The surface this binder covers is made mostly of loops, with aromatic, polar and charged side chains, and belongs to an archaeal membrane biogenesis protein. Nothing here is measured: every structure and every outcome is a computed prediction.

Target sequence: MLTFSNKPILGMVHLAGDNPHERALEEAEMMLSEGVDGIIVENYHGSVEDVRRTLLHLKDCGGILGLNILPNEFELAFELAQEFNASFIQLDYVAGKYNRASTFDIERFLKIKASHSSDIKVLGGIHPKYYEPVKGSILKDDIEEGMTLASAIVVTGSGTGSETPMQKIKEFRNIMGEYPLIIGAGLNPSNVVEQLSIADGGIVGSCFKPYGRTQEKIERSLVKEFMDEVKKIR

Starting binder, a helical miniprotein of 85 residues: SVEEFFEEIEREAREYGGNDPDSEDLAELRRLVKEALAAAGAESEEEAEEVLAEVLMKELGFQYYQVMFIIDDNPEEFRELIAEV

Backbone model:
Amino acid sequence: MLTFSNKPILGMVHLAGDNPHERALEEAEMMLSEGVDGIIVENYHGSVEDVRRTLLHLKDCGGILGLNILPNEFELAFELAQEFNASFIQLDYVAGKYNRASTFDIERFLKIKASHSSDIKVLGGIHPKYYEPVKGSILKDDIEEGMTLASAIVVTGSGTGSETPMQKIKEFRNIMGEYPLIIGAGLNPSNVVEQLSIADGGIVGSCFKPYGRTQEKIERSLVKEFMDEVKKIR
Amino acid sequence: SVEEFFEEIEREAREYGGNDPDSEDLAELRRLVKEALAAAGAESEEEAEEVLAEVLMKELGFQYYQVMFIIDDNPEEFRELIAEV
């Protein structure tokens, strides 16, 4: 079960490579063995079928299991989470309006969520990387709406691998009070202790990989380096 | 390399894009991208990003986040493309 009191670290599986499923299993085992608390399976480079196949093999392996079905496909995400007993889904956004993106259909979301296990948590982004809020957007209003829809709010900076600005993290925290806040990008060994002194957990992907490239394999030494810093706050 | 950057775009178009290239006109896409970047005379990487996004969204049906994944995963190759035009 996903909880936020221990500041969980959730490792991203991007499904890269010629055999994404087999590579994903190797990567998940590596991350969990180094103390990462859970795994997110995302169709970043692979297909939805790669996600399904990976979830099938991870559903009973221990660790917290979640998924993200791009782009914001929450109905399919709930179906897969329920089928494979995943603890959560991640959505790139759960509130706000963004240039070049569909408006989040709250009514449909709530109907779909209600038709699936109530144990499935939602990690939802607000003003996330790659999504420009429409002119006139108010961060506070969007965060407050997101808090009615998601179990935790995800904060990110400008892009994959880019550090989330400390000032943005503090702004989210101030608006949200004690509501669960997750760092969604840019965590690394040099910033994780400071950022998790404010936030309630993190999603980590690129710093586990050579040069921060999502196509590259996760390297155990990079996972260990990061988790050694996390141990300082546990 | 610039070649590696276009190879990533082509891979995304075949596997994850909103439509398949209908005539394998990937060489034409490469030309359109270079022409658009050259015509815009972008003064920054951010301007070049917007130009590339407009081309790929129009020609391949990409969503904006897909374009940004490609750019952020291949930053050196993207800078080489900008310098080439």
């Amino acid at each position: 079960m996903l909880t936020f009191s221990n500041k969980p670290i959730l490792g991203m599986v991007h499904l890269a490579g010629d055999n994404p499923h087999e590579r994903a299993l190797e990567e998940a085992e590596m991350m969990l063995s180094e103390g990462v608390d859970g795994i997110i399976v995302e169709n970043y480079h692979g297909s939805v079928e790669d996600v399904r196949r990976t979830l099938l093999h991870l559903k009973d392996c221990g660790g917290i299991l979640g998924l993200n079905i791009l782009p914001n496909e929450f109905e399919l995400a709930f179906e897969l989470a329920q089928e494979f007993n995943a603890s959560f889904i991640q959505l790139d956004y759960v509130a706000g309006k963004y240039n070049r993106a569909s408006t989040f259909d709250i009514e449909r979301f709530l109907k779909i969520k209600a038709s699936h296990s109530s144990d499935i948590k939602v990690l939802g982004g607000i003003h996330p990387k790659y999504y420009e809020p429409v002119k006139g957007s108010i961060l506070k209003d969007d965060i407050e709406e997101g808090m009615t829809l998601a179990s935790a709010i995800v904060v990110t900076g400008s892009g994959t691998g880019s550090e989330t600005p400390m000032q943005k993290i503090k702004e989210f925290r101030n608006i949200m009070g004690e509501y669960p806040l997750i760092i969604g990008a840019g965590l690394n060994p040099s910033n994780v202790v400071e950022q998790l002194s404010i936030a309630d957990g993190g999603i980590v992907g690129s710093c586990f990989k050579p040069y921060g490239r999502t196509q590259e394999k996760i390297e155990r030494s990079l996972v260990k380096e990061f988790m050694d810093e996390v141990k300082k706050i546990r | 390399s610039v070649e590696e950057f276009f190879e990533e775009i082509e891979r995304e178009a075949r596997e994850y894009g909103g439509n398949d290239p209908d005539s394998e006109d990937l060489a034409e896409l490469r030309r359109l991208v270079k022409e658009a970047l050259a015509a815009a005379g972008a003064e920054s990487e951010e301007e070049a990003e917007e130009v590339l996004a407009e081309v790929l969204m129009k020609e391949l049906g990409f969503q904006y986040y897909q374009v940004m994944f490609i750019i952020d995963d291949n930053p050196e190759e993207f800078r080489e493309l900008i310098a080439e035009v």

All changes are to the binder. Each variant is built from and compared with the parent, the best design up to that point.

## Position 64

Q: Is Y64->D predicted to make the binder stickier to the target?

A: No, less sticky. Y64, in helix 4, rests against target R100 and Y130, whereas the variant has no reliable bound model. Aspartate could in principle pair with arginine, but it probably cannot replace the broad face of a ring.

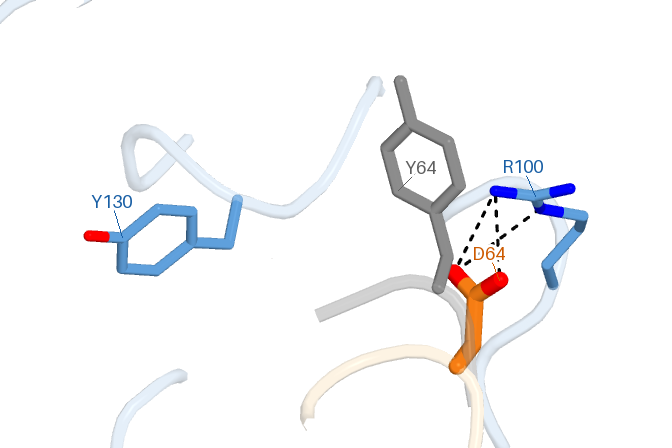
Y64->D beside target R100 and Y130, with the old side chain gray, the new one orange and target residues blue. The close-ups each come from a single predicted structure, whose polar contacts are dashed; the discussion ignores those that don't recur across predictions.

## Position 76

Q: Any predicted binding penalty from E76->L?

A: None, and no bonus either. E76 in helix 5 forms a salt bridge with target R213, while leucine makes no lasting contact. That bridge seems dispensable.

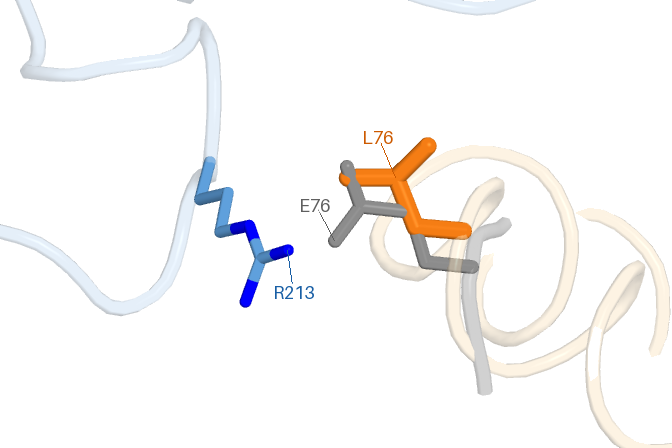
E76->L with target R213.

## Positions 50 and 69

Q: Which is expected to bind more tightly, the E50->P/F69->L variant or the parent?

A: The parent. Its E50, in helix 3, pairs with target R100, and its F69, in helix 4, nestles against target Y44, L70 and Y130. The variant cannot be placed with confidence. Proline removes a charge and tends to distort helices, but this pair alone cannot assign blame.

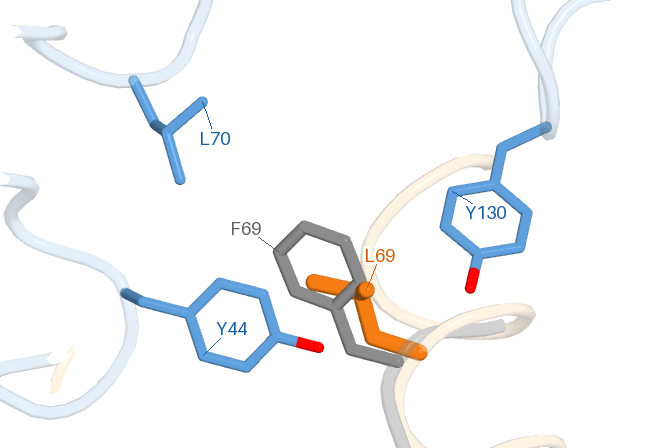
F69->L among target Y44, L70 and Y130.

## Position 57

Q: What does M57->W do to predicted binding?

A: It weakens binding. M57 in helix 3 lies against target R100, and with tryptophan the bound arrangement becomes uncertain. A large, rigid ring may not fit where flexible methionine does.

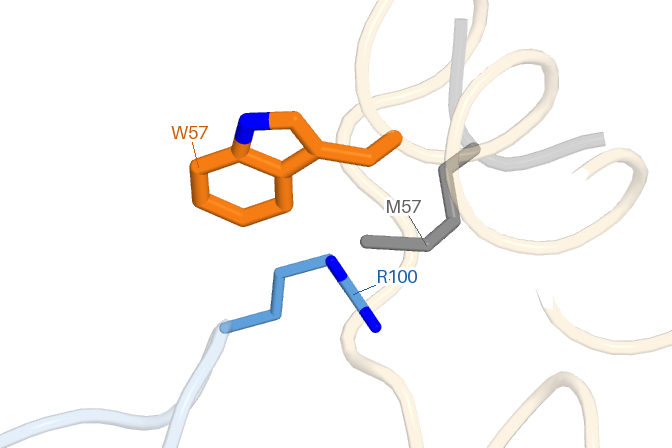
M57->W near target R100.

## Position 65

Q: Does Y65->I make the modelled binder stickier?

A: No, less sticky. Y65 in helix 4 touches target L70, P71 and Y131, and the variant yields no trustworthy complex. Isoleucine branches close to the backbone, a shape that may suit this spot poorly.

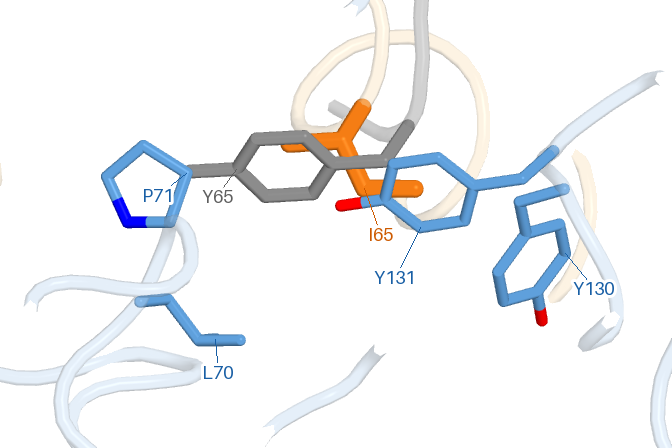
Y65->I with target L70, P71, Y130 and Y131.

## Positions 50, 65, 69 and 73

Q: Is a binding penalty expected from E50->L/Y65->W/F69->S/D73->Y?

A: Yes, a penalty. The changes replace the salt bridge partner of target R100, enlarge the ring at 65, strip the ring from 69 and remove D73, which hydrogen-bonds from helix 4 to target T214. No dependable bound model remains, and no single change can be blamed.

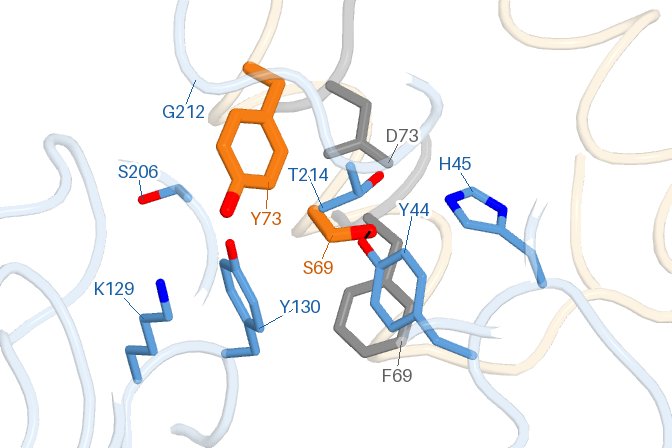
D73->Y and F69->S near target Y44, H45, Y130 and T214.

## Position 69

Q: Compare the F69->L variant with the parent: which has the tighter predicted binding?

A: Neither; they look equivalent. Leucine loses touch with target L70 but still meets target Y44 and Y130, so a nonaromatic hydrophobic side chain appears sufficient. This points to proline as the likely problem in E50->P/F69->L.

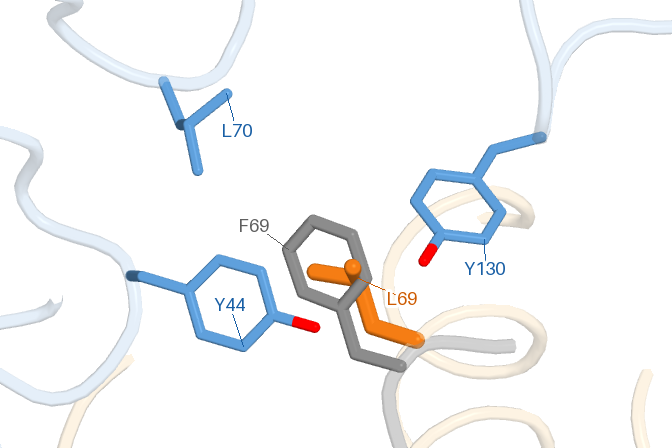
F69->L with target Y44, L70 and Y130.

## Position 15

Q: What is E15->K expected to do to binding?

A: It strengthens binding, and the variant becomes the parent. E15 in helix 1 only grazes target H45. Lysine lies along target H45 and G46 and hydrogen-bonds to the backbone of target N43 and Y44, although binder M57 loses contact with target R100. A long, positive side chain plausibly suits this loop because it can donate hydrogen bonds to carbonyl oxygens.

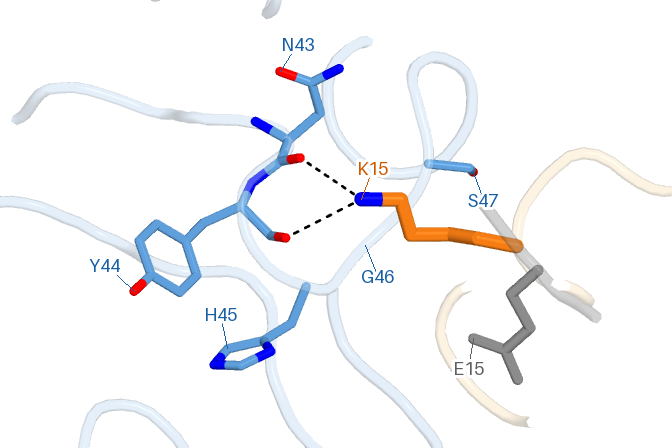
E15->K beside the target loop from N43 to S47.

## Position 50

Q: Is the binder predicted to be stickier with E50->R?

A: No, less sticky. The salt bridge to target R100 disappears, and arginine finds no stable partner. Placing one positive charge near another probably adds to the cost.

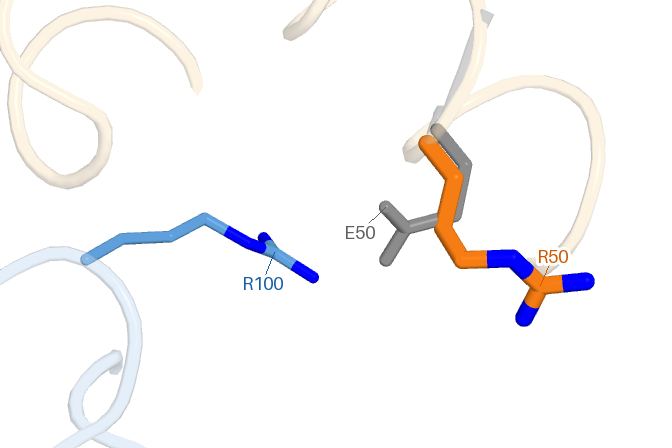
E50->R near target R100.

## Positions 12 and 50

Q: Any modelled binding penalty from E12->D/E50->K?

A: Yes, a penalty. In helix 1, the shorter D12 loses a faint contact with target Y44. K50 trades target R100 for a salt bridge with target E132, and binder K15 shifts a backbone hydrogen bond from target N43 to H45. The result resembles E50->R, suggesting that positive charge at 50 is unwelcome, though D12 may contribute.

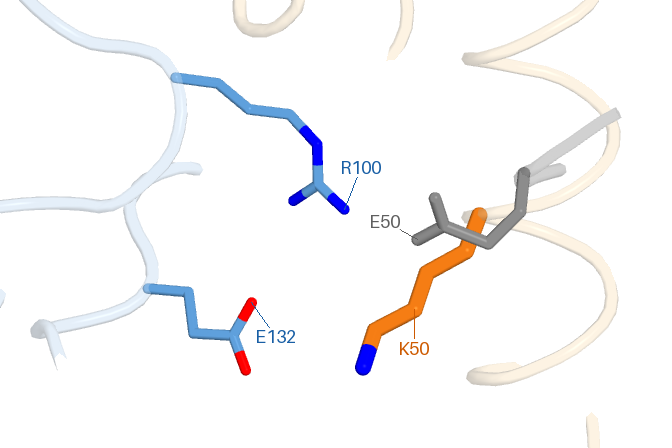
E50->K with target R100 and E132.

## Positions 65 and 69

Q: Which should bind more tightly in the models, the Y65->L/F69->M variant or the parent?

A: Neither; they look equivalent. L65 keeps this parent's contacts with target L70 and P71 and adds target Y130 and Y131. M69 touches the same three target residues as phenylalanine. Neither ring seems essential, and extra contacts need not bring a gain.

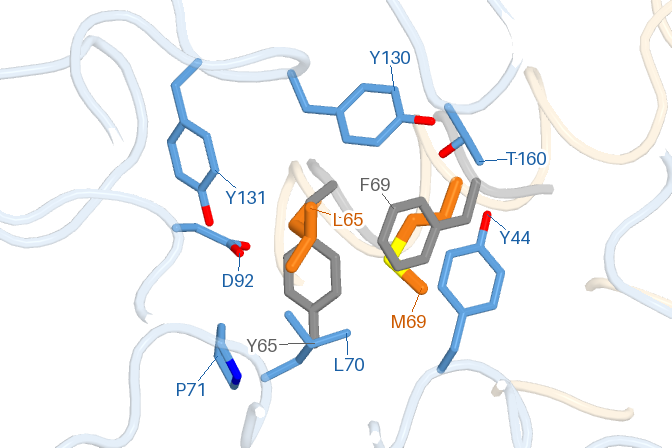
Y65->L/F69->M among target Y44, L70, P71, Y130 and Y131.

## Position 63

Q: What does Q63->F do to computed binding?

A: Nothing notable; binding holds steady. From the loop before helix 4, either side chain leans on target P71, and binder M57 regains target R100 in the variant. Added bulk apparently offers little here, and Q63 stays.

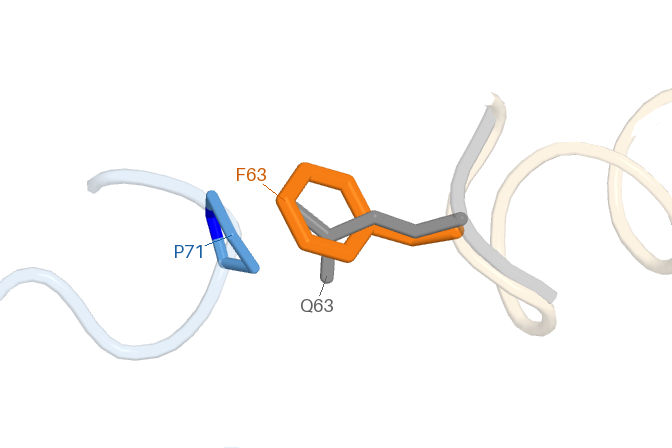
Q63->F against target P71.

## Position 12

Q: Is E12->R expected to make the binder stickier?

A: Yes, stickier, so R12 is carried forward. Glutamate brushes target Y44, and arginine only brushes target Y44 and H45. Binder M57 returns to target R100 and binder D73 gains a backbone hydrogen bond with target Q215, but binder K15 loses its bonds to target N43 and Y44. These mixed shifts do not clearly explain the gain.

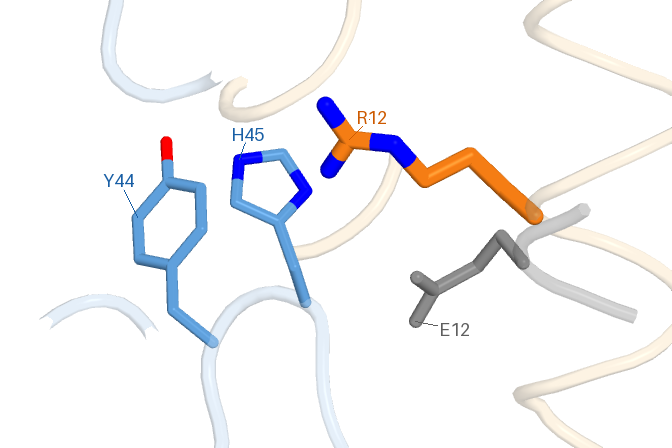
E12->R near target Y44 and H45.

## Position 16

Q: Does Y16->W carry a predicted binding penalty?

A: None; it's a bonus, and W16 joins the parent. Y16 in helix 1 has by now no persistent target contact, whereas tryptophan hydrogen-bonds to the backbone of target Y44, presumably through its ring NH. Binder R12 also bonds to that backbone and settles against target H45, while binder K15 pairs with target D50. Tryptophan may help seat the whole helix on this loop.

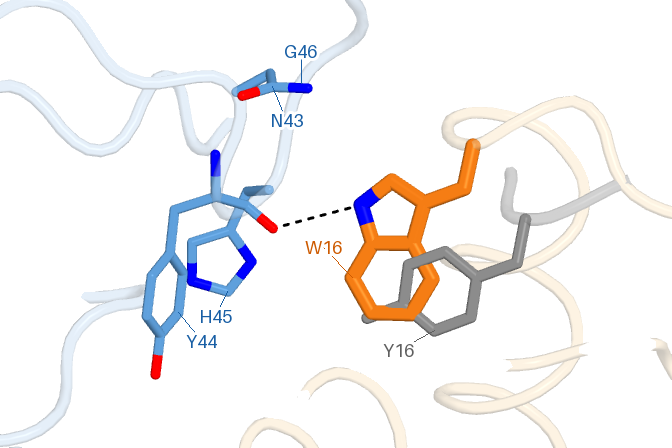
Y16->W beside target N43, Y44, H45 and G46.

## Positions 63 and 65

Q: Between the Q63->A/Y65->N variant and the parent, which is predicted to bind more tightly?

A: The variant, which becomes the new parent. A63 still touches target P71. N65 gives up tyrosine's contacts with target L70 and P71, but hydrogen-bonds to target D92 and Y131 and sits against target Y130 and Y131. Binder W16 adds a bond to the backbone of target N43, while binder R12 no longer rests on target H45. A small amide seems well matched to the polar groups here, though the two changes share the credit.

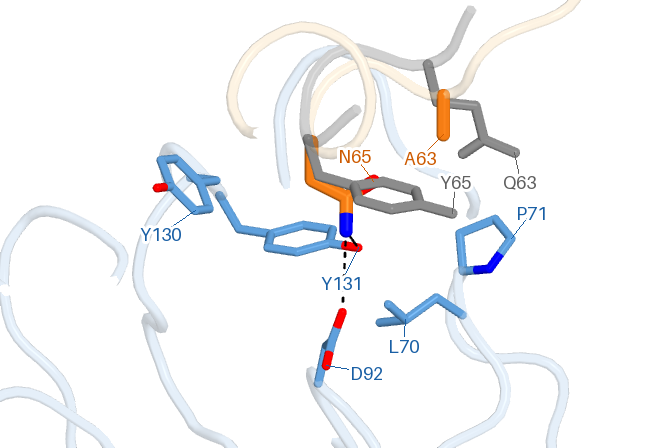
Y65->N/Q63->A with target L70, P71, D92, Y130 and Y131.

## Position 65 again

Q: What does N65->D do to modelled binding?

A: It weakens binding greatly. Asparagine bonds to target D92 and Y131, but the aspartate variant has no convincing bound model. The two side chains are almost the same size, so the likely cause is chemical: a hydrogen-bond donor gives way to a negative charge beside target D92.

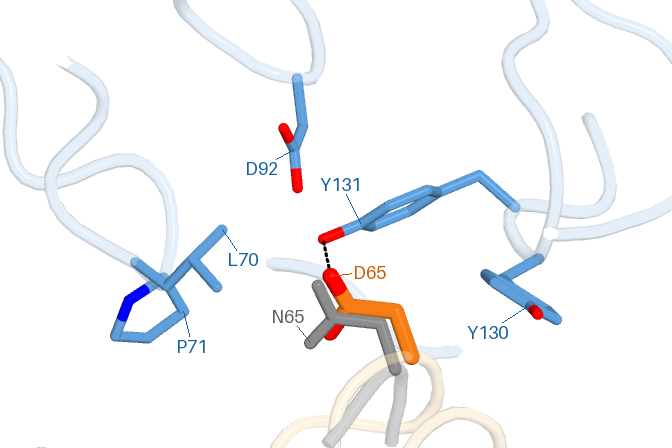
N65->D with target D92, Y130 and Y131.

## Positions 17, 50, 64 and 66

Q: Is G17->K/E50->N/Y64->H/Q66->M predicted to make the binder stickier?

A: Yes, stickier, and all four changes are kept. K17 in helix 1, like glycine, has no regular target contact. N50 rests against target R100 without the former salt bridge, and H64 keeps a ring on that same arginine. In helix 4, M66 lies against target L70 and P71, where glutamine only skims P71. Binder N65 loses contact with target Y130. Methionine's hydrophobic fit is a plausible contributor, but no change is tested alone.

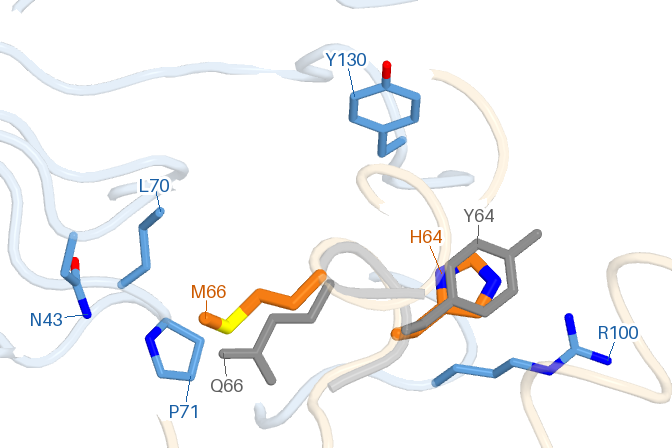
Y64->H and Q66->M with target L70, P71, R100 and Y130.

## What this target wants

That last variant is the best overall. It is predicted to bind far better than the starting design, with a confidently modelled interface.

Final binder: SVEEFFEEIERRARKWKGNDPDSEDLAELRRLVKEALAAAGAESEEEAENVLAEVLMKELGFAHNMVMFIIDDNPEEFRELIAEV

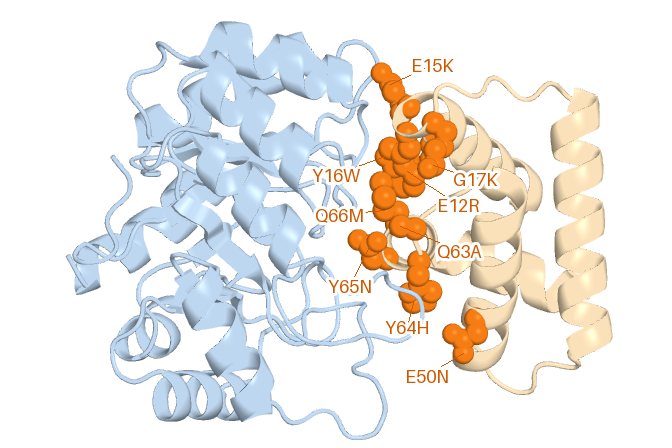
The final complex, with the target pale blue, the binder pale orange and side chains that differ from the start as orange spheres.

In helix 1, the predictions favor long hydrogen-bond donors facing the target loop from N43 to G46. Binder R11, R12 and W16 bond to its backbone, and binder K15 pairs with target D50.

In helix 4, they favor a hydrophobic patch bordered by polar contacts. Binder M66, M68 and F69 together cover target Y44, L70, P71 and Y130, with leucine or methionine tolerated at 69. Binder N65 offers a neutral amide to target D92 and Y131. Binder D72 bonds to target Y130, and binder D73 to target Y44 and T214, though neither is tested alone.

Around target R100, the models favor a ring at binder position 64 and an acidic or neutral amide side chain at 50. In the final design, binder E54 supplies the salt bridge. Binder positions 63 and 76 appear tolerant.

Above all, the predictions argue against aspartate at binder position 65. They also disfavor isoleucine there, aspartate at 64, tryptophan at 57, and positive charge or probably proline at 50.